The target is HpaR from Nocardia, the regulator of the homoprotocatechuate degradation operon. The site is an exposed β-strand edge and the sheet surface beside it, flanked by helices and loops. The binder is an 88-residue minibinder that meets this site with its second helix and fourth strand.

Target sequence: MAPESLTARLVTASRQLTAAVEAVLAAEQLTVDDWLVVEALAGVDELAMTDLRARTLTSAPTLSRVVDRLATRALLFREVDATDRRRVRLHLSKRGEALHRRVRPLVAEAEQAWSAARPAAEPV

Starting binder sequence: MRFVVFRQDGDDLTKLAESSDPNEVRRAVSGEENPAEVKSTERLSQAREIMDAALDRAEALGLAEEIEFILKVISDDGNDYIELLANA

Backbone model:
């Protein structure tokens, strides 16, 4: 059997890690996309939507849905400029910060367990 | 600079507080007689403290459905303002 290409190894590793992390996030009613947004907002005062898209590499429609879902859960605030309501900045609320603080070590544990269970292979 | 907080429930918009003193607004939205003071001197950080207090009160009262809070921070001349929006 021919060895897997670098592309195949990276895609497979990504899917396996995502599945491990998704299991943890599901208990908190979060998708991976939700979590990427929460994590990007953690530790900053605010973040413009364009910067959030760049950090998460998430399409604009998907990101809009994630933000709406998180806002409905009171995990973030929207800041809107009165003169241009299309310019939105996002802020993690106190509840969002608490969620991040609680969930981050659970995600890290799943990541470590996945890493420890991997066959000896080149780093990704 | 003035802070104005509204609660929106469907088509019903209710003004909860309006003042240039962020402590007065925080007290009004928290429902506490002696709430913690707003710590920040920075305008946006003050607004976040007020909104977090409103959300804490909403949770305590079980208002968590589709009620929205709108906080406006309005300049003295009234021409420039920022809105913060949060669901209860």
């Amino acid at each position: 059997m021919a060895p897997e290409s670098l592309t195949a190894r990276l895609v497979t590793a990504s899917r396996q890690l995502t599945a491990a992390v998704e299991a943890v996030l599901a208990a908190e009613q979060l998708t991976v996309d939700d979590w990427l947004v929460v994590e990007a907002l953690a530790g900053v005062d605010e973040l413009a939507m364009t910067d959030l898209r760049a950090r998460t590499l998430t399409s604009a429609p998907t990101l809009s849905r994630v933000v709406d879902r998180l806002a409905t859960r009171a995990l973030l605030f929207r800041e809107v400029d009165a003169t241009d309501r299309r310019r939105v900045r996002l802020h993690l609320s106190k509840r969002g910060e608490a969620l991040h603080r609680r969930v981050r070590p659970l995600v890290a544990e799943a990541e470590q367990a996945w890493s420890a269970a991997r066959p000896a292979a080149e780093p990704v | 600079m003035r802070f104005v907080v509204f609660r929106q429930d469907g088509d019903d918009l209710t003004k909860l507080a309006e003042s240039s003193d962020p402590n007065e607004v925080r007290r009004a939205v928290s429902g506490e007689e002696n709430p913690a003071e707003v710590k920040s001197t920075e305008r946006l950080s003050q607004a976040r403290e007020i909104m977090d207090a409103a959300l804490d009160r909403a949770e305590a009262l079980g208002l968590a459905e589709e009620i929205e809070f709108i906080l406006k921070v309005i300049s003295d001349d009234g021409n420039d303002y920022i809105e913060l929006l949060a669901n209860a």

Every structure and binding verdict here comes from computation, and none from experiment.

In the starting design, binder strand 4 extends the target's sheet, with Tyr81, Glu83 and Leu85 making backbone hydrogen bonds to target Ala82, Val80 and Arg78, respectively. Binder helix 2 lies across target Phe77 and His91, while its Asp56 and Glu59 form salt bridges with target Lys94 and Arg95. All mutations below are in the binder. Each mutant is made from, and compared with, the parent sequence, meaning the best design up to that point.

The first mutant, p.Glu65Ser, changes a loop glutamate that has no lasting contact with the target. Predicted affinity rises, and the mutant becomes the parent sequence. Ser65 rests against target Thr72, on a helix bordering the site. A small, neutral side chain can probably settle there more easily than a long carboxylate that prefers to stay in water.

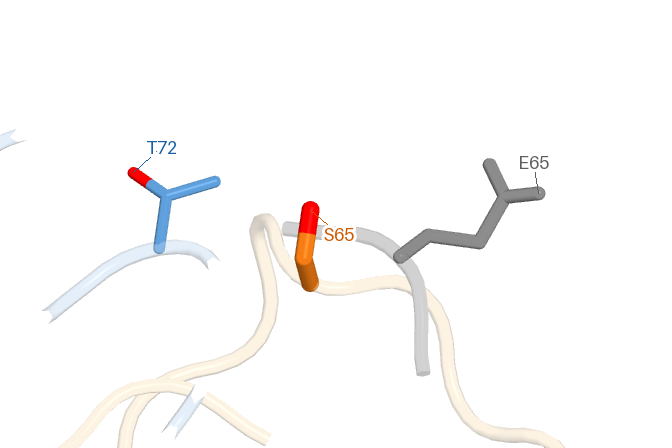
Binder p.Glu65Ser beside target Thr72, with the old side chain in gray, the new one in orange and the target in blue. Each close-up shows one of several predicted models, with close polar atoms joined by dashes; some don't hold up in repeat predictions, and the text doesn't count them.

In helix 2, p.Arg48Lys replaces an arginine that lies against target Phe77 and His91 and hydrogen-bonds to the backbone of target Asp45. This mutant is expected to be a stronger binder, so Lys48 is carried forward. Lysine keeps both ring contacts, though the Asp45 bond disappears and binder Ile82 no longer meets target Glu79. The contacts alone do not explain the gain. Perhaps the slimmer side chain fits better while preserving the positive charge.

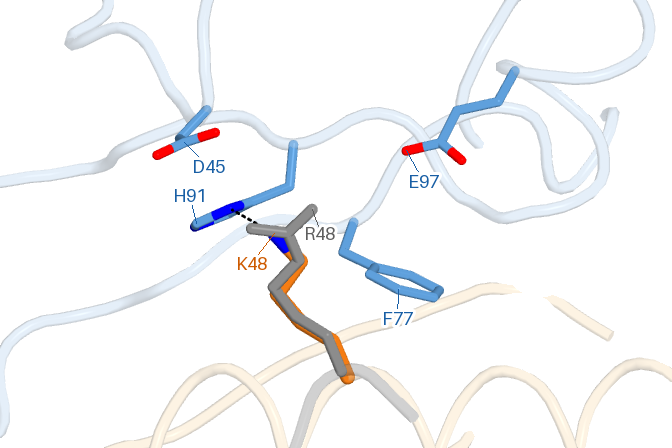
The p.Arg48Lys mutation with target Asp45, Phe77, His91 and Glu97.

At the same position, p.Lys48Gln puts a neutral amide in place of the lysine that leans on target Phe77 and His91. Predicted affinity falls sharply, and lysine stays. Gln48 still touches Phe77 and now hydrogen-bonds to His91, and binder Ile82 regains its contact with target Glu79. Since arginine and lysine both do better, a long, positive side chain seems to matter here, plausibly because the target's acidic Asp45 and Glu97 are nearby.

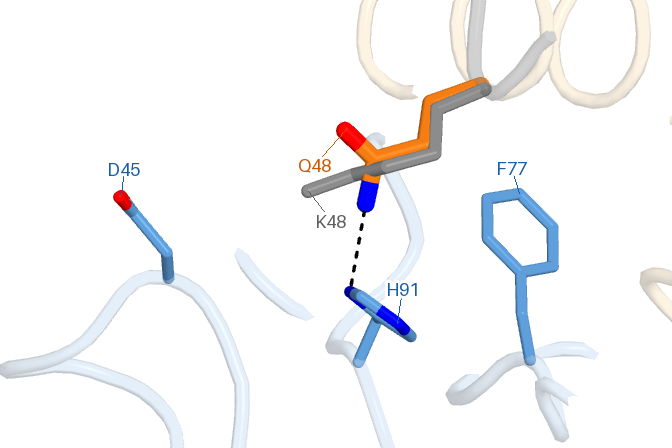
Target Asp45, Phe77 and His91 around p.Lys48Gln.

One helical turn along, p.Met51Gln alters a methionine that sits against target Phe77. The mutant is far less likely to bind, by the model, and is set aside. No reliable binding arrangement emerges, so the contacts of Gln51 cannot be described. Glutamine is close to methionine in length, which suggests that the trouble lies in placing a polar amide against a hydrophobic ring.

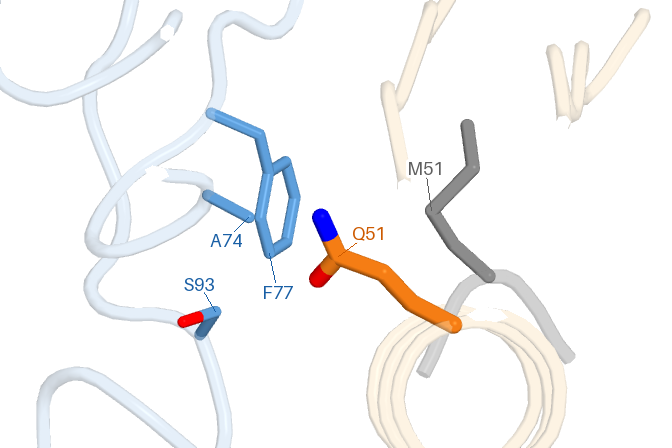
The p.Met51Gln mutation with target Ala74, Phe77 and Ser93.

At the C-terminus, p.Ala88Leu enlarges an alanine that only grazes target Thr72 and Ala74. It underperforms in silico by a wide margin, and Ala88 is kept. Leu88 merely brushes Thr72, while binder Ser65 loses its contact with that residue and binder Asn87 parts from target Ala71 and Thr72. New contacts from binder Leu55 to target Ala74 and from binder Ile82 to target Glu79 do not compensate. The added bulk may lever this end of the binder off the target helix.

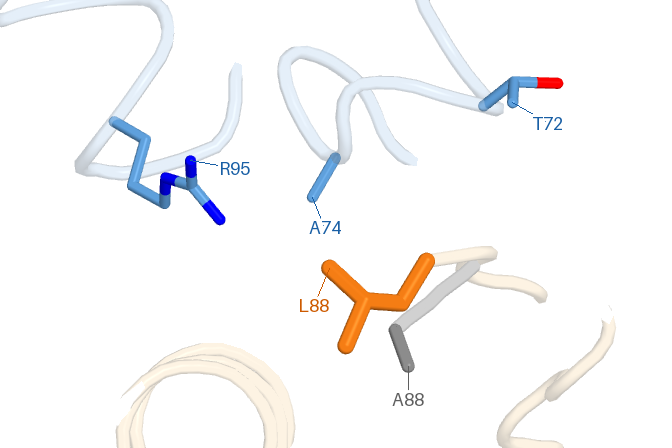
Target Thr72, Ala74 and Arg95 near p.Ala88Leu.

Back in helix 2, p.Asp52Leu replaces an aspartate that touches target Phe77 and Lys94 and hydrogen-bonds to the Lys94 backbone. The result is a much poorer predicted binder, leaving the parent sequence unchanged. The model cannot place this mutant on the target with any certainty. Leucine has a similar shape to aspartate but no side-chain acceptor, so the likely cause is the loss of a polar anchor at the start of the target helix.

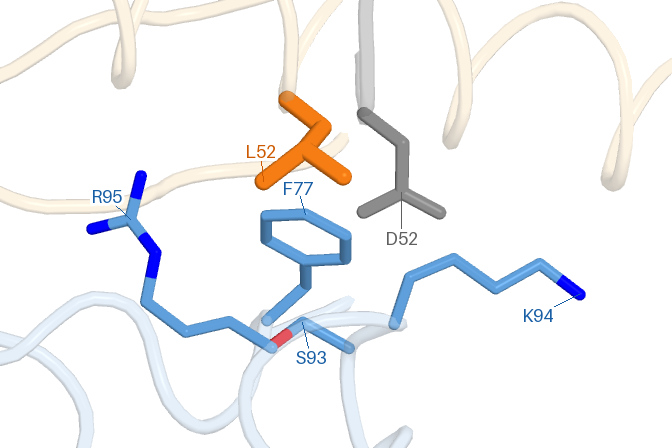
The p.Asp52Leu mutation with target Phe77, Ser93, Lys94 and Arg95.

On strand 4, p.Leu84Ala shortens a leucine that lies against target Glu79. Predicted affinity falls steeply, and Leu84 is retained. The mutant has no well-defined bound position. Leucine probably covers the nonpolar stem of Glu79 and helps hold the paired strands together, which a methyl group is too small to do. It may also support the binder's own fold.

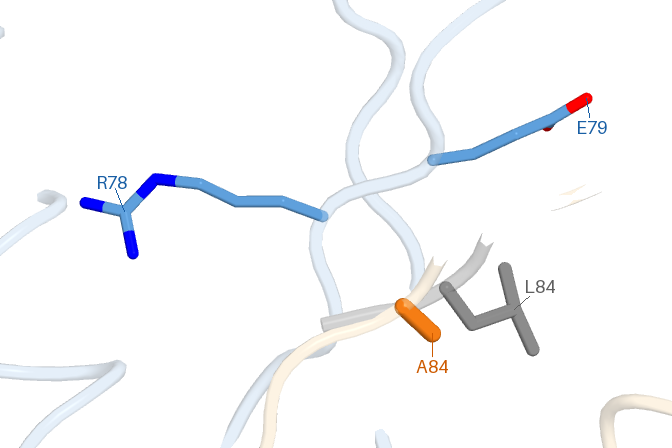
The p.Leu84Ala mutant laid onto the pose of the parent sequence, with target Arg78 and Glu79.

Near the end of that strand, p.Asn87Ile swaps out an asparagine in contact with target Ala71 and Thr72. This mutant is expected to be a weaker binder and is not kept. Ile87 reaches the same target residues, but binder Ser65 loses touch with Thr72. The β-branched side chain may crowd the corner where the binder's loop and strand meet the target helix.

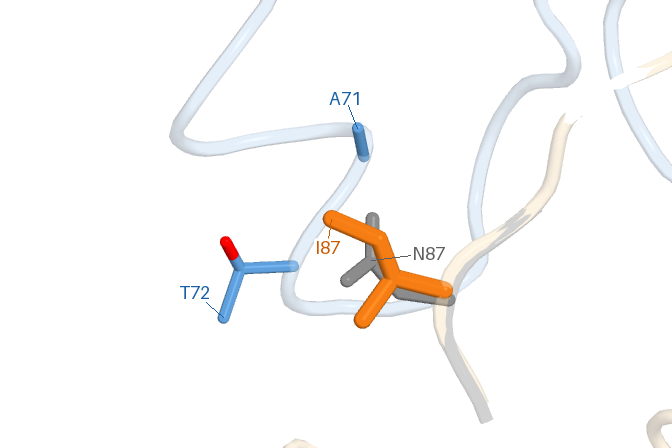
Target Ala71 and Thr72 beside p.Asn87Ile.

The mutation p.Leu85Phe concerns a strand residue whose backbone pairs with target Arg78 and which, in the parent sequence, also touches target Val80. Predicted affinity is about the same, so the parent sequence stands. Phe85 keeps these interactions and adds packing against Arg78. Elsewhere, binder Tyr81 recovers the backbone bond to target Ala82 seen in the starting design, and binder Ile82 meets target Glu79. Extra hydrophobic surface at this position apparently brings little net benefit.

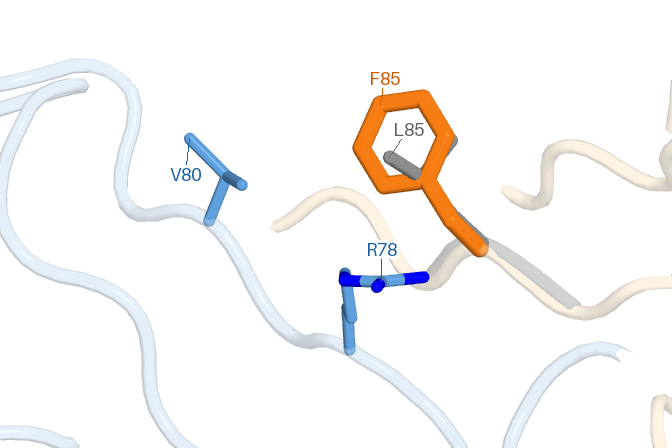
The p.Leu85Phe mutation with target Arg78 and Val80.

In the loop, p.Ser65Asp puts a negative charge where serine rests on target Thr72. By the model, the mutant is less likely to bind, and Ser65 remains. Asp65 makes only glancing contact with Thr72. Both acidic residues tried here trail serine, which suggests that a strongly hydrated carboxylate suits this spot poorly, whether its side chain is long or short.

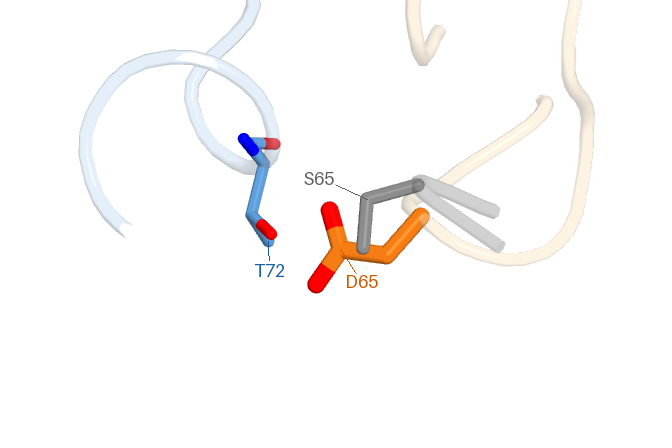
Target Thr72 next to p.Ser65Asp.

With p.Met51Tyr, an aromatic ring replaces the methionine lying on target Phe77. The mutant underperforms heavily in silico, so methionine is kept. No dependable complex is predicted. Tyrosine may be too bulky and rigid for the space, and together with the glutamine result this points to a need for a flexible, nonpolar side chain.

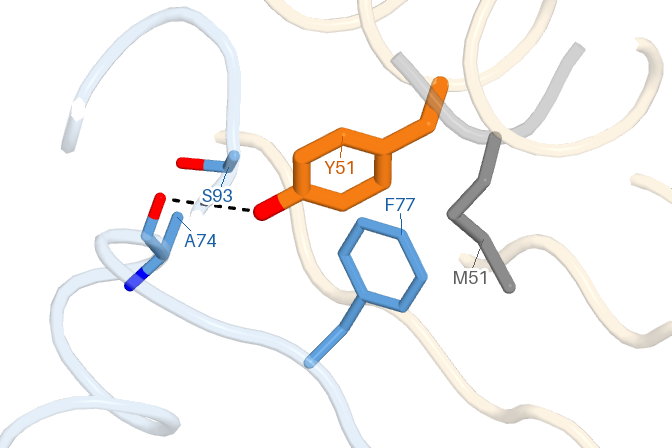
The p.Met51Tyr mutation with target Ala74, Phe77 and Ser93.

On strand 4, p.Leu85Gln substitutes a polar residue for the leucine that pairs with the backbone of target Arg78 and touches target Val80. It is a better predicted binder, and Gln85 joins Lys48 and Ser65 in the parent sequence. Glutamine makes the same contacts as leucine, so they do not account for the difference. One possibility is that this partly exposed position, near target Arg78 and Arg85, suits an amide better than the hydrophobic leucine or phenylalanine.

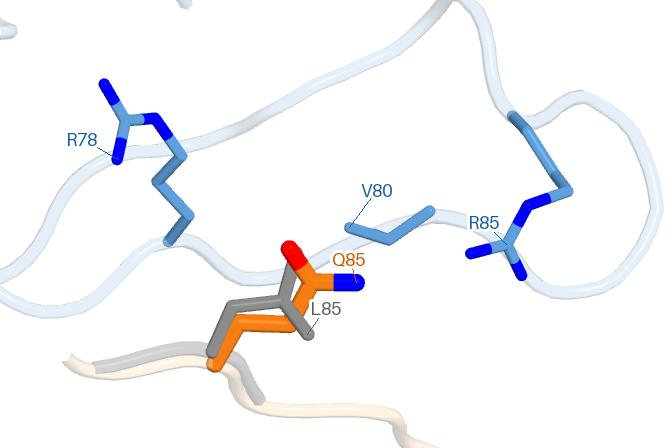
Target Arg78, Val80 and Arg85 around the binder's p.Leu85Gln.

The loop mutation p.Ala64Pro changes an alanine with no persistent target contact. The mutant performs about as well as the parent sequence in silico and is not adopted. Pro64 also makes no regular contact with the target. The loop seems to tolerate the stiffer backbone without gaining from it.

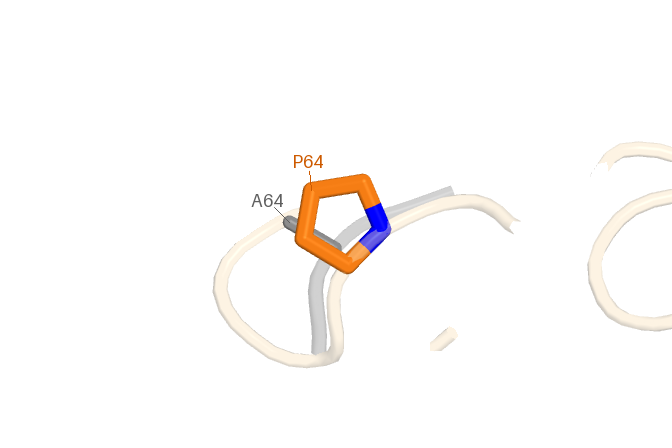
The p.Ala64Pro mutation, with no target residue close enough to be drawn.

Just before strand 4, p.Asp80Thr replaces a loop aspartate that only skims target Ala82. Predicted affinity is essentially unchanged, and Asp80 stays. The contact made by Thr80 is just as faint, so neither the charge nor the shape of this peripheral side chain appears to count for much.

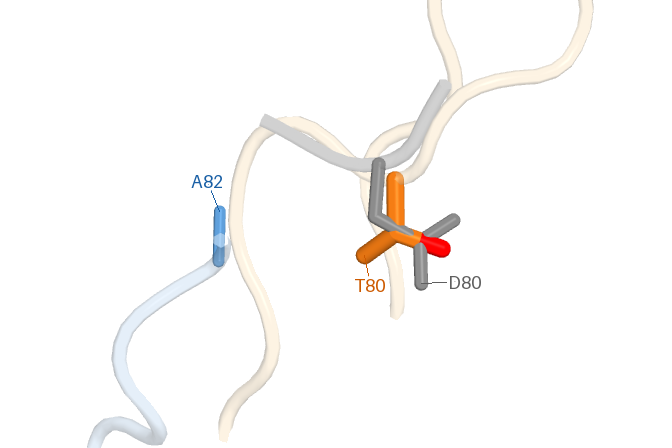
Target Ala82 near p.Asp80Thr.

In helix 2, p.Leu44Tyr enlarges a leucine that, in the parent sequence, rests on target His91. This mutant is expected to be a far weaker binder and is dropped. Tyr44 touches and hydrogen-bonds to both target Glu79 and His91, and the backbone of binder Leu55 gains a hydrogen bond to target Arg95. These added contacts do not explain the loss. Fitting the large ring and taking polar groups out of water may cost more than the new bonds return.

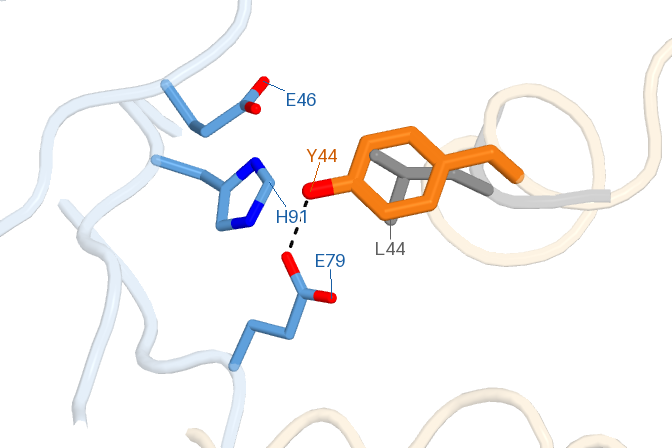
The p.Leu44Tyr mutation with target Glu46, Glu79 and His91.

The mutation p.Leu44Ala trims the same leucine, which meets target His91, to a methyl group. Predicted affinity falls a long way, and Leu44 is kept. Ala44 no longer reaches His91 and scarcely meets target Glu79. Binder Lys48 gains a hydrogen bond to the backbone of target Leu92 and a salt bridge to target Glu97, and the binder's Leu55 backbone bonds to target Arg95. Meanwhile, binder Ser65 leaves target Thr72, and binder Glu83 and Gln85 stop packing against target Val80. The binder appears to shift in response to the gap, so with tyrosine also disfavored, a medium-sized hydrophobic residue seems the best fit.

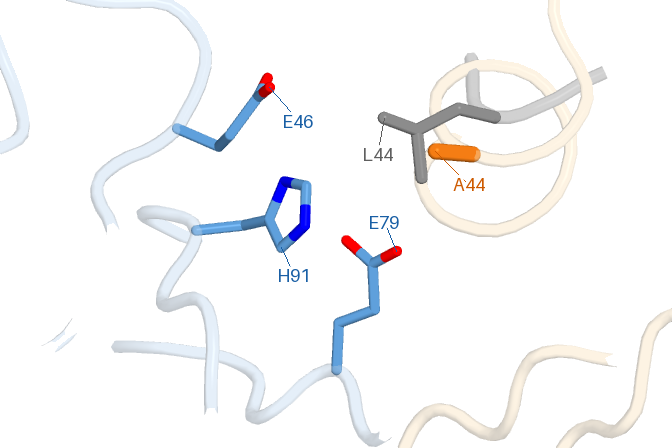
Target Glu46, Glu79 and His91 around p.Leu44Ala.

The best design overall is p.Arg48Lys/p.Glu65Ser/p.Leu85Gln. It is a far better predicted binder than the starting design, and its interface is modelled with confidence.

Final binder sequence: MRFVVFRQDGDDLTKLAESSDPNEVRRAVSGEENPAEVKSTERLSQAKEIMDAALDRAEALGLASEIEFILKVISDDGNDYIELQANA

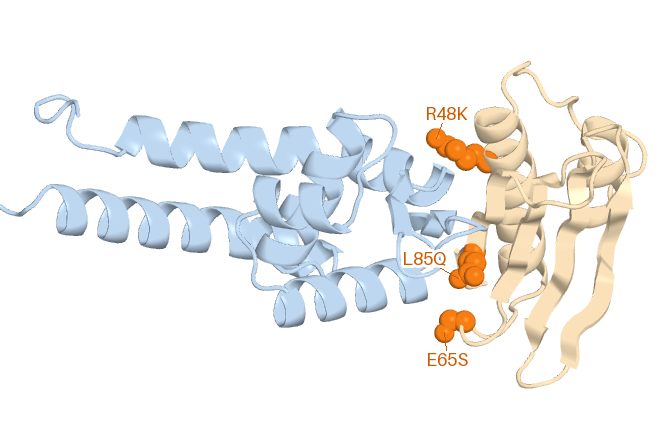
The whole final complex, with the target in pale blue, the binder in pale orange and the side chains that differ from the start as orange spheres.

For this target, the predictions favor a binder that pairs a strand with the exposed sheet edge and lays a helix over target Phe77 and His91. On the binder helix, they favor a medium-sized hydrophobic residue at 44 (leucine), a long, positive one at 48 (lysine ahead of arginine), a flexible, nonpolar one at 51 (methionine) and a short hydrogen-bond acceptor at 52 (aspartate) for the backbone of target Lys94. Binder Leu55 and Ala86 also cover Phe77, and binder Asp56, Glu59 and Glu83 form salt bridges with target Lys94, Arg95 and Arg85, respectively, though no mutant tests these positions.

On the binder strand, the backbones of residues 83 and 85 pair with target Val80 and Arg78. The preferred side chains are leucine at 84, against target Glu79, and a polar glutamine at 85. Around target Thr72, the predictions favor compact, neutral binder residues: Ser65, Asn87 and Ala88. The changes tried at binder positions 64 and 80 make little difference.

By the model, the binder changes to avoid are shrinking Leu44 or Leu84, putting tyrosine at 44 or 51, making 51 polar, removing the charge at 48 or the acceptor at 52, placing an acid at 65, and adding hydrophobic bulk at 87 or 88. Extra contacts alone are a poor guide, as the predictions favor side chains whose size and polarity match their surroundings.